# Fitting a nanobody to a YcxB-like protein from Tenacibaculum

An exposed leucine lay on a strand in the middle of our site, with aromatic rings beside it and two lysines on a nearby helix. It belonged to a YcxB-like domain-containing protein from Tenacibaculum. Every structure and outcome here was computed, and none was verified by measurement.

The target: MEASLKSKKYCIISSERNSYQLDLGHKTIELTFCQLLVLRKKIKYYTSFDKLEKLLNGDNYVLIFLADKSHLLYLDIPHLIELKDLIESIFI

The starting nanobody, our first lead: QVQLQESGGGLVQAGGSLRLSCAASGNTSSINNMGWYRQAPGKEREFVAGIFDGGPYYADSVKGRFTISRDNAKNTVYLQMNSLKPEDTAVYYCAAIDEDFIVAYWGQGTQVTVSS

Modelled complex:
């Protein structure tokens, strides 16, 4: 059974085998639960006050490797916050 | 401060090739990661290719057609673009990327136009 979690642009679909499918619109990335936890940690890091301030003083974009560096995301602040909210909804 | 200067852009027919260069100058000792981004008219800037932790990474749309390389002695990064398509038409920007994977410096951009 798959459960679908949706936000504005992104969604996550989970399955029974600790597999999560992150749908970014133009591509879908499969993550294990451990890889999802790594992504959550990275998102928390980049959404801390210090890092958001650094992003606002620059070009507002960050590169995030995920799925053991098999995929690379290029996110601005609005998309970074959308992804944070989506991921945190899984852990509530 | 770091300055990035792109070169090698121009007009090419579909199926053709171009090689872009990006030379870094200034205080380059802190610049370990470099990459290429592009922006088509009316679209957001998107990642094309980068060298991170010594390895190359590519956007899916360019894998197999574009090759990124680096000459550390010259502080220069290259983008070999083969099998060009009209969809590759954009301003191509060189970027220096810091240890937090945040773009620290941008080049001025070089226009690449691929005609059918």
């Amino acid at each position: 059974m798959e459960a679908s979690l949706k936000s504005k642009k992104y969604c996550i679909i989970s399955s029974e085998r600790n597999s999560y499918q992150l749908d970014l619109g133009h591509k879908t990335i499969e993550l294990t639960f451990c890889q999802l936890l790594v992504l959550r940690k990275k998102i928390k890091y980049y959404t801390s006050f210090d890092k958001l301030e650094k992003l606002l003083n620059g070009d507002n974009y960050v590169l995030i490797f995920l799925a053991d560096k098999s995929h690379l995301l290029y996110l601005d602040i609005p998309h970074l916050i959308e992804l944070k909210d989506l991921i945190e909804s899984i852990f509530i | 401060q770091v300055q990035l200067q792109e070169s090698g852009g121009g007009l090419v027919q579909a199926g053709g090739s171009l090689r872009l260069s990006c030379a870094a100058s200034g205080n380059t000792s802190s610049i370990n990661n470099m990459g290429w981004y592009r922006q088509a008219p009316g679209k957001e800037r998107e990642f094309v290719a980068g060298i991170f932790d010594g390895g190359p990474y590519y956007a899916d749309s360019v894998k197999g057609r574009f090759t990124i390389s680096r000459d550390n002695a010259k502080n220069t990064v290259y983008l070999q673009m083969n099998s060009l398509k009209p969809e590759d038409t954009a301003v191509y920007y060189c970027a220096a990327i810091d240890e937090d994977f945040i773009v620290a410096y941008w080049g001025q951009g070089t226009q690449v136009t691929v005609s059918s």

Numbering ran sequentially along each chain, following no antibody scheme. That leucine, the target's Leu63, was covered by the binder's Tyr37, Phe52, Ile97 and Phe101. A script chose the mutations, always applying them to the current lead.

## Isoleucine in place of Phe52, serine of Asp53 and Asp100, valine of Ile97

This combination was a large predicted loss for binding, and the binder found no reliable placement. Its Phe52, in CDR2, and Ile97, in CDR3, had rested on target Leu63, while its Asp100 had paired with target Lys51 and Lys54. Packing and charge changed together, so no single mutation could be blamed.

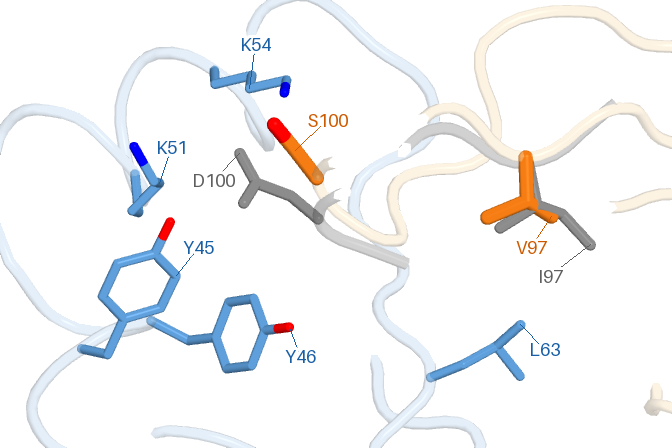
Serine at 100 and valine at 97 (orange), overlaid on the earlier pose with the old side chains (gray), near target Lys51, Lys54 and Leu63 (blue). Throughout, dashed lines are the polar contacts of just the one model drawn; only those that persist from model to model count as bonds in the text.

## Proline in place of Val103

With this CDR3 mutation, predicted affinity held steady. Valine had grazed target Asp59 and Tyr61, and proline grazed only Tyr61, so this peripheral position seemed to tolerate a rigid ring. New contacts elsewhere, including a hydrogen bond from binder Glu44 to target Tyr61, brought no net benefit, and the lead stayed.

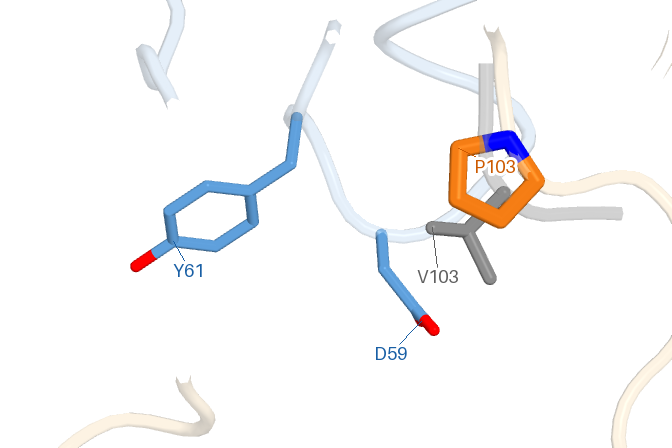
Proline in place of Val103, beside target Asp59 and Tyr61.

## Leucine in place of Phe52 and Phe101, asparagine of Asp100, glutamate of Ile102

The model suggested much looser binding, with no dependable pose. The binder's Ile102 had nestled against target Lys54, Leu55 and Val62. Putting a carboxylate on that largely oily patch while neutralizing position 100 may have been costly.

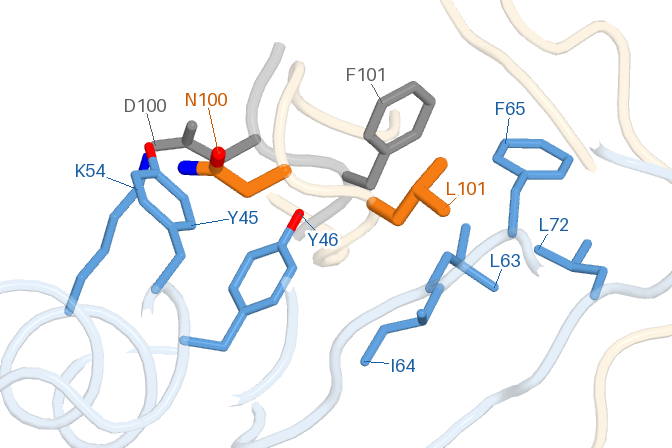
Leucine at 101 and asparagine at 100, overlaid near target Tyr45, Lys54, Leu63 and Phe65.

## Tryptophan in place of Asp100

Here was a steep predicted regression from the current lead, with no settled pose. The aspartate, in CDR3, had hydrogen-bonded to target Tyr45 and formed salt bridges with Lys51 and Lys54. A bulky, neutral indole could not supply that charge pairing, which probably explained why one mutation did so much damage.

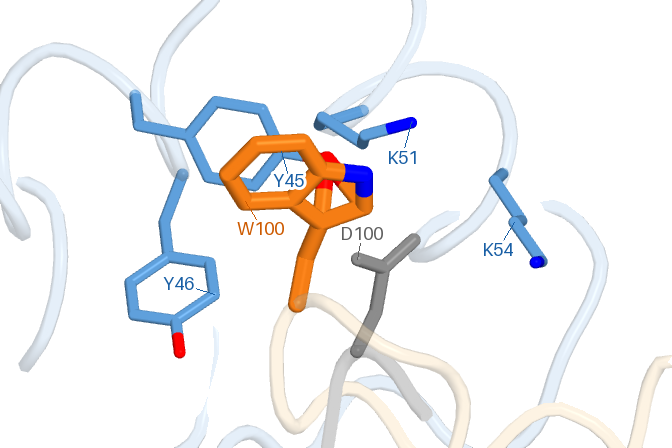
Tryptophan in place of Asp100, with target Tyr45, Tyr46, Lys51 and Lys54.

## Asparagine in place of Phe52, glycine of Tyr57, valine of Asp100 and Phe101

These mutations were a heavy loss for computed binding, leaving the pose undetermined. Besides the aspartate, the binder gave up three rings that had surrounded target Phe65, and smaller residues presumably could not fill that space.

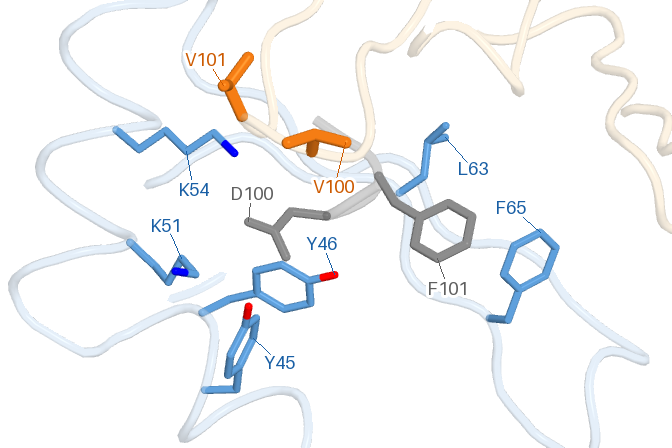
Valines at 100 and 101, overlaid near target Lys51, Lys54, Leu63 and Phe65.

## Tyrosine in place of Asp53, proline of Phe101, leucine of Ile102, lysine of Val103

Expected affinity fell sharply, and no convincing complex emerged. The binder's Phe101 had shared a main-chain hydrogen bond with target Leu63. Proline, with its constrained backbone and missing amide hydrogen, was one plausible culprit among the four.

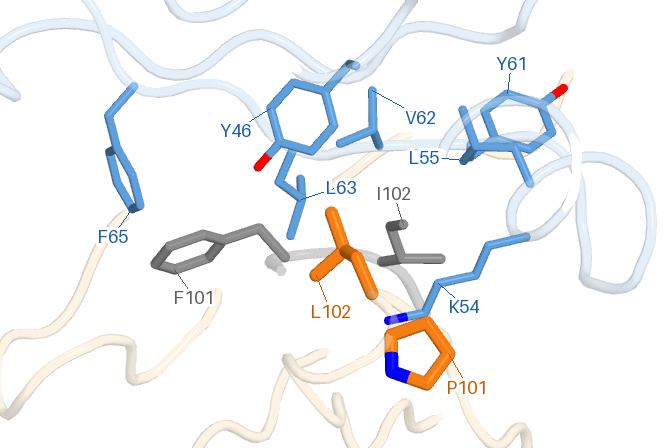
Leucine at 102 and proline at 101, overlaid near target Leu55, Val62 and Leu63.

## Valine in place of Phe52, histidine of Tyr57, tyrosine of Asp98, tryptophan of Ile102

Modeling pointed to far weaker binding and gave no trustworthy arrangement. Tyrosine could not reproduce the salt bridge from binder Asp98 to target Lys54, and tryptophan may have been too large for the spot beside target Leu55.

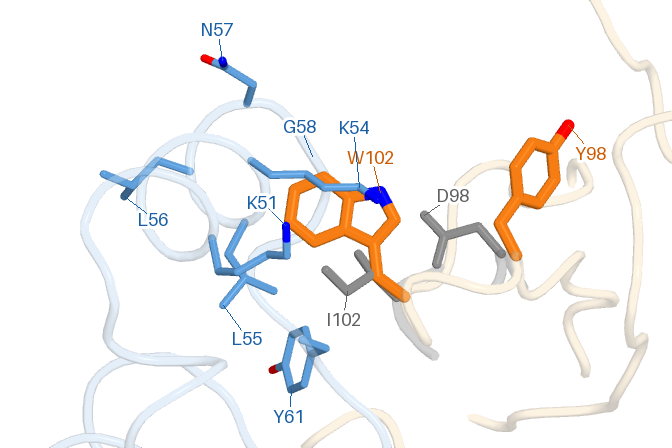
Tryptophan at 102 and tyrosine at 98, overlaid near target Lys51, Lys54 and Leu55.

## Tyrosine in place of Asp100

This design was predicted to fall far behind the current lead, with no clear docking position. Tyrosine offered a hydroxyl for hydrogen bonding, yet fared like tryptophan. The target's helical lysines apparently preferred a small, negative partner.

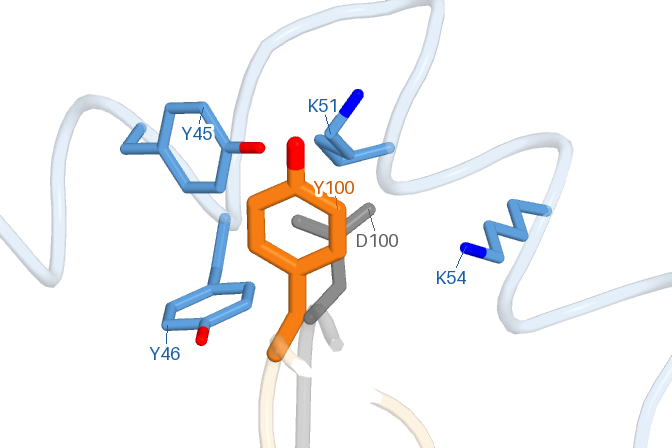
Tyrosine in place of Asp100, overlaid near target Tyr45, Lys51 and Lys54.

## Leucine in place of Tyr57 and Phe101, threonine of Asp98, alanine of Asp100

The set was a major loss for modeled binding, and the pose became uncertain. Both binder aspartates facing target Lys54 were gone, probably leaving that helix without a countercharge. The leucines could not be judged separately.

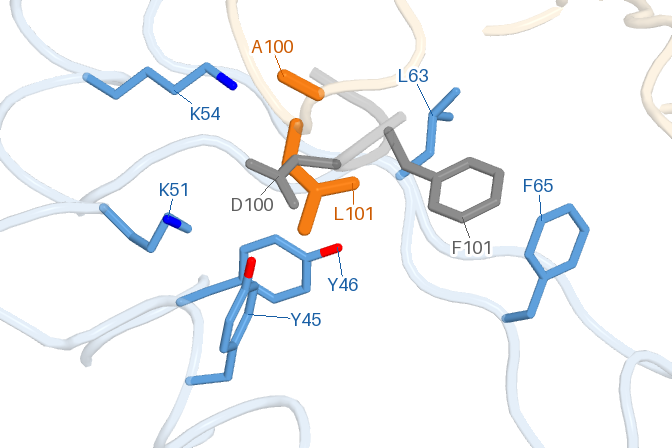
Alanine at 100 and leucine at 101, overlaid near target Lys54, Leu63 and Phe65.

## Leucine in place of Phe52, alanine of Asp53, glycine of Tyr57 and Asp98

Predicted affinity dropped steeply, with no credible placement, although the binder kept Asp100. The glycines removed a ring from target Phe65 and a charge partner from target Lys54, and may also have made the loops floppier. The starting nanobody remained the lead.

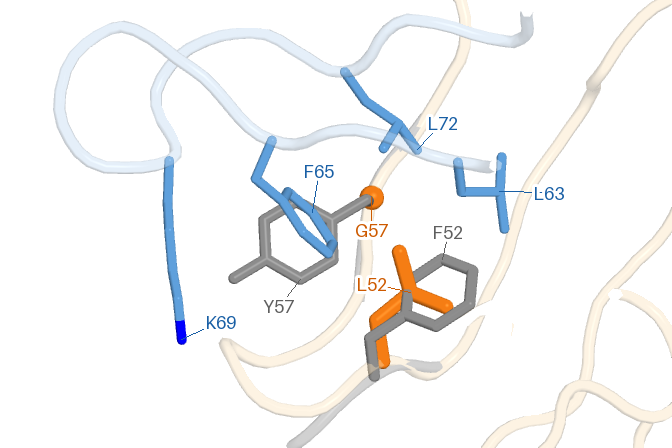
Leucine at 52 and glycine at 57, overlaid near target Leu63, Phe65 and Leu72.

## Leucine in place of Phe52

The modeled complex suggested much tighter binding, and this design became the current lead. Leucine touched the same target residues as phenylalanine, Leu63 and Phe65, but the surroundings shifted. In the binder's framework, Phe47 reached target Leu63 and Asp60 formed a salt bridge with target Lys27. Meanwhile, binder Ile97 eased away from Leu63 and binder Trp106 lost its hydrogen bond to target Asp59.

Perhaps a smaller hydrophobic side chain let the nanobody settle better onto the strands. The previous design had carried this same leucine, so a useful mutation had been hidden by its companions.

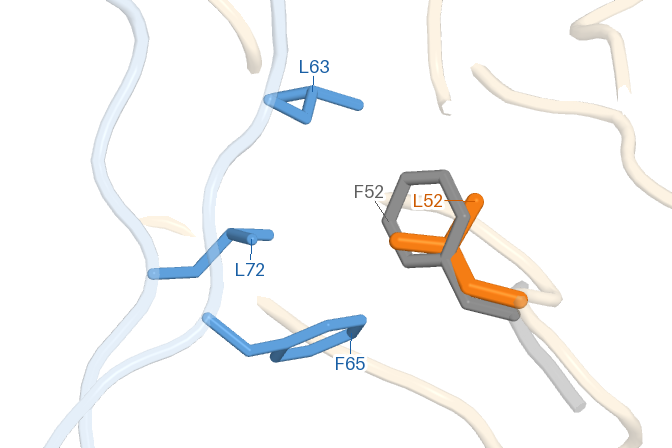
Leucine in place of Phe52, with target Leu63, Phe65 and Leu72.

## Threonine in place of Tyr57

This CDR2 mutation was a large computed step back from the new lead. Threonine still touched target Phe65, though presumably with less surface than a ring. The salt bridge from binder Asp60 to target Lys27 vanished, and separating the like charges of binder Glu44 and target Asp76 evidently did not compensate.

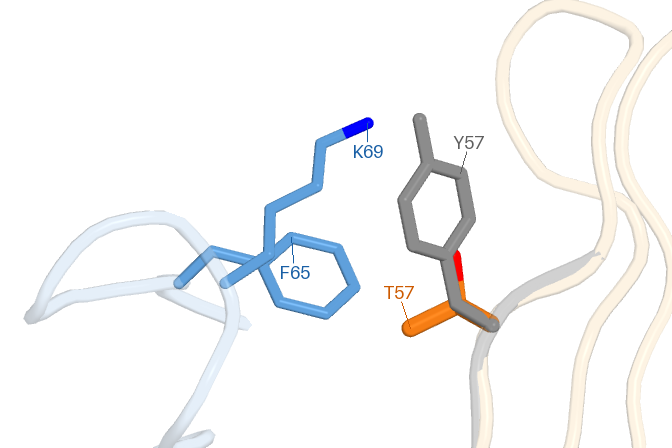
Threonine in place of Tyr57 near target Phe65 and Lys69, with the old binder overlaid on the new pose.

## Histidine in place of Ile97

Histidine was a predicted loss for binding. It lay against target Leu63, which isoleucine had only brushed, and binder Ile102 reached target Tyr46. However, the salt bridges from binder Asp60 and Asp100 to target Lys27 and Lys54, respectively, disappeared, which may have outweighed the extra packing.

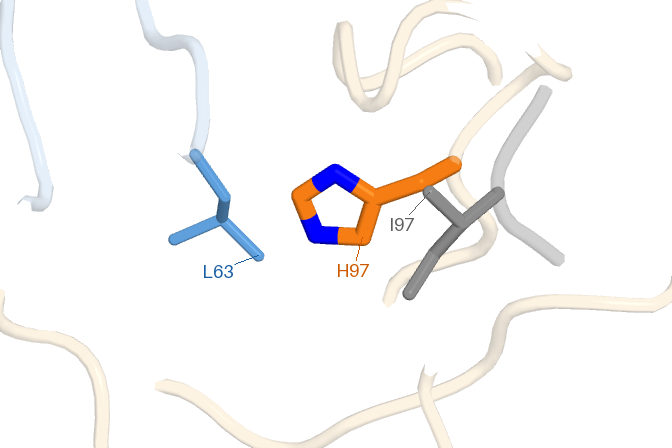
Histidine in place of Ile97, beside target Leu63.

## Glycine in place of Leu52, histidine of Asp98, leucine of Asp100, tryptophan of Phe101

With these mutations, computed affinity plunged and no reliable pose remained. The binder lost both acids facing target Lys54 and a side chain covering target Leu63, likely disturbing the charged and oily patches at once.

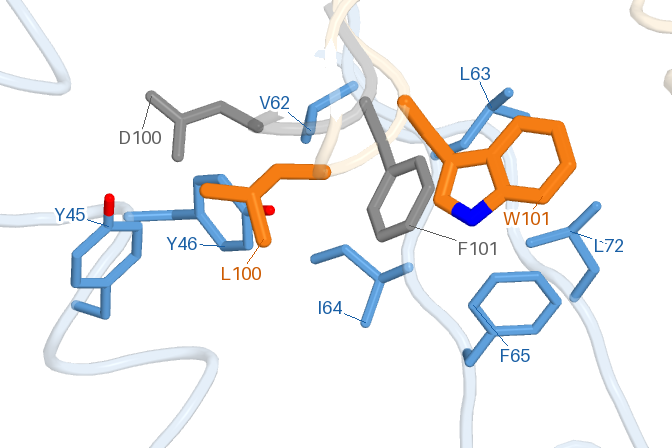
Leucine at 100 and tryptophan at 101, overlaid near target Tyr45, Leu63 and Phe65.

## Lysine in place of Asn32, phenylalanine of Leu52, histidine of Ile97, leucine of Phe101

The modeled complex indicated far looser binding than the current lead. Position 32, in CDR1, made no lasting contact either way, and leucine at 101 kept the old contacts. The restored Phe52 touched target Leu63 and Leu72 but left Phe65, while binder Asp100 again lost its bridge to target Lys54. Undoing the earlier gain at 52 probably contributed.

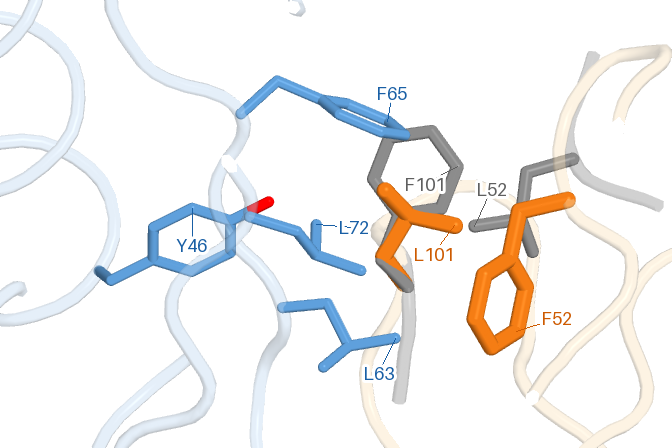
Leucine at 101 and phenylalanine at 52, with target Leu63, Phe65 and Leu72.

## Isoleucine in place of Leu52, histidine of Ile97, leucine of Phe101, proline of Val103

This design was a predicted improvement, and all four mutations were carried forward. The binder's Ile52 spanned target Leu63, Phe65 and Leu72. Its His97 rested on Leu63, and its Leu101 preserved the backbone hydrogen bond there. Nearby, binder Asp53 gained contact with target Phe65, and binder Tyr57 hydrogen-bonded to the backbone of target Lys69.

Alone, histidine had hurt and proline had been neutral, but this time the binder's Asp100 kept both salt bridges. Branched isoleucine may have suited the strands especially well, though the credit belonged to the combination.

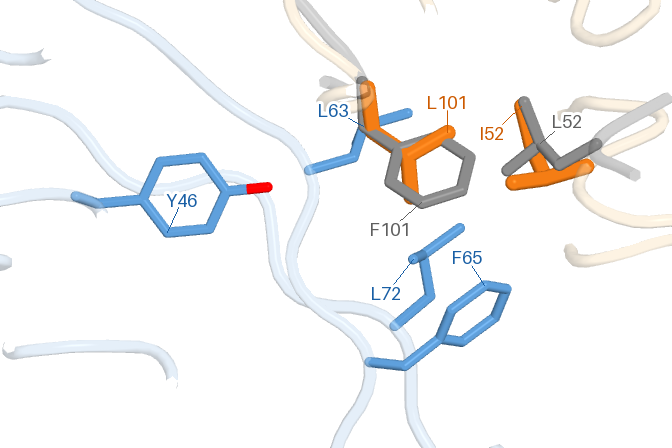
Leucine at 101 and isoleucine at 52, with target Leu63, Phe65 and Leu72.

## Asparagine in place of Asp53, leucine of Tyr57, serine of Asp98, glycine of Asp100

These mutations were a severe loss for expected binding, leaving no well-defined complex. The three aspartates had paired with target Lys69, Lys54 and Lys51, and neutral replacements presumably forfeited that attraction.

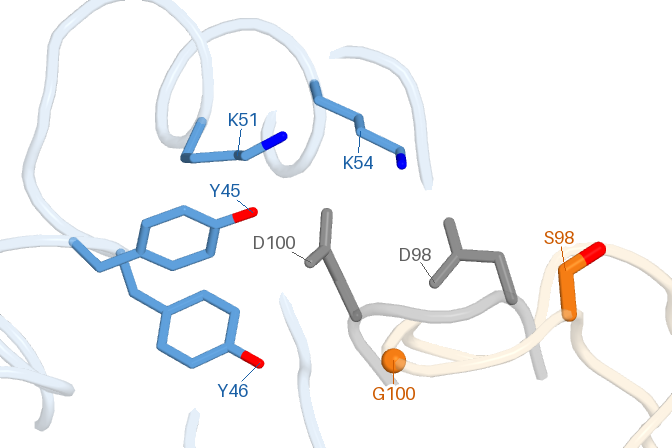
Glycine at 100 and serine at 98, overlaid near target Tyr45, Lys51 and Lys54.

## Tyrosine in place of His97, glutamine of Asp100, methionine of Ile102, isoleucine of Pro103

Modeled affinity fell a long way, and the binder's placement was unresolved. Glutamine could still form hydrogen bonds but offered the target's lysines no charge. That fitted every earlier replacement of Asp100, although the other CDR3 mutations may have mattered too.

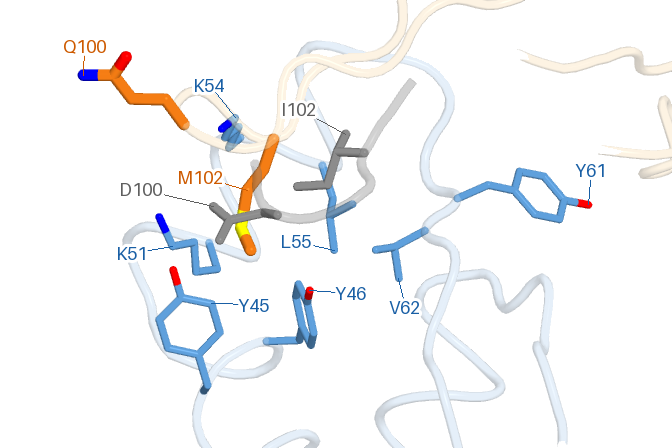
Methionine at 102 and glutamine at 100, overlaid near target Lys51, Lys54, Leu55 and Val62.

## Phenylalanine in place of Ile52 and Ala104, serine of Glu99, threonine of Pro103

The model suggested greatly loosened binding. The binder's new Phe104 reached target Asp59, Tyr61, Leu63 and Tyr74, and its Phe52 kept isoleucine's partners. Yet binder Phe47, Asp53 and Asp60 lost contact with target Leu63, Phe65 and Lys27, respectively. Added bulk may have shifted the nanobody, but the contacts did not fully explain so large a drop.

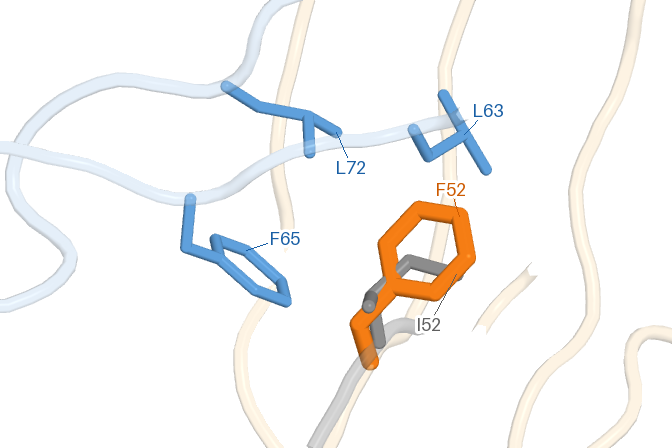
Phenylalanine in place of Ile52, with target Leu63, Phe65 and Leu72.

## What this target wanted from a binder

The best design carried isoleucine in place of Phe52, histidine of Ile97, leucine of Phe101 and proline of Val103. It was predicted to bind far better than the start, with moderate confidence in its interface.

Its sequence: QVQLQESGGGLVQAGGSLRLSCAASGNTSSINNMGWYRQAPGKEREFVAGIIDGGPYYADSVKGRFTISRDNAKNTVYLQMNSLKPEDTAVYYCAAHDEDLIPAYWGQGTQVTVSS

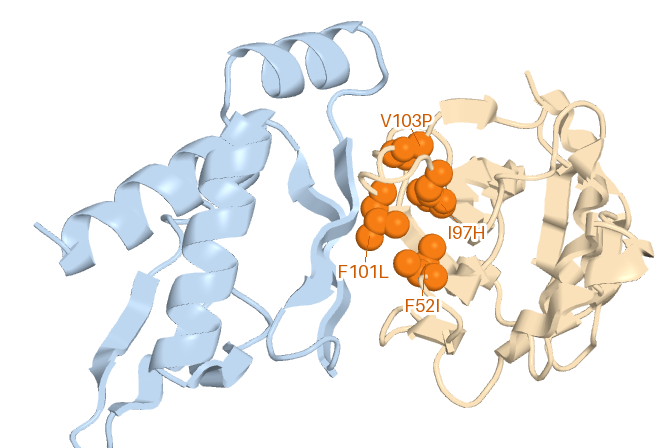
The final complex, with the target pale blue, the binder pale orange and the mutated side chains as orange spheres.

Over the target's Leu63, Phe65 and Leu72, the predictions favored a binder with leucine or isoleucine at 52 and tyrosine at 57, supported by framework Tyr37 and Phe47. At binder position 101, phenylalanine and leucine both supplied packing and the backbone hydrogen bond.

Toward the target's helices, they favored aspartates at 98 and especially 100, with hydrophobic Ile102 alongside, though of these only 100 was tested alone. The binder's Asp53 and Asp60 paired with further target lysines.

The predictions argued against replacing Asp100, trimming Tyr57 to threonine or returning phenylalanine to 52. Extra packing did not pay when the binder lost a salt bridge along the way.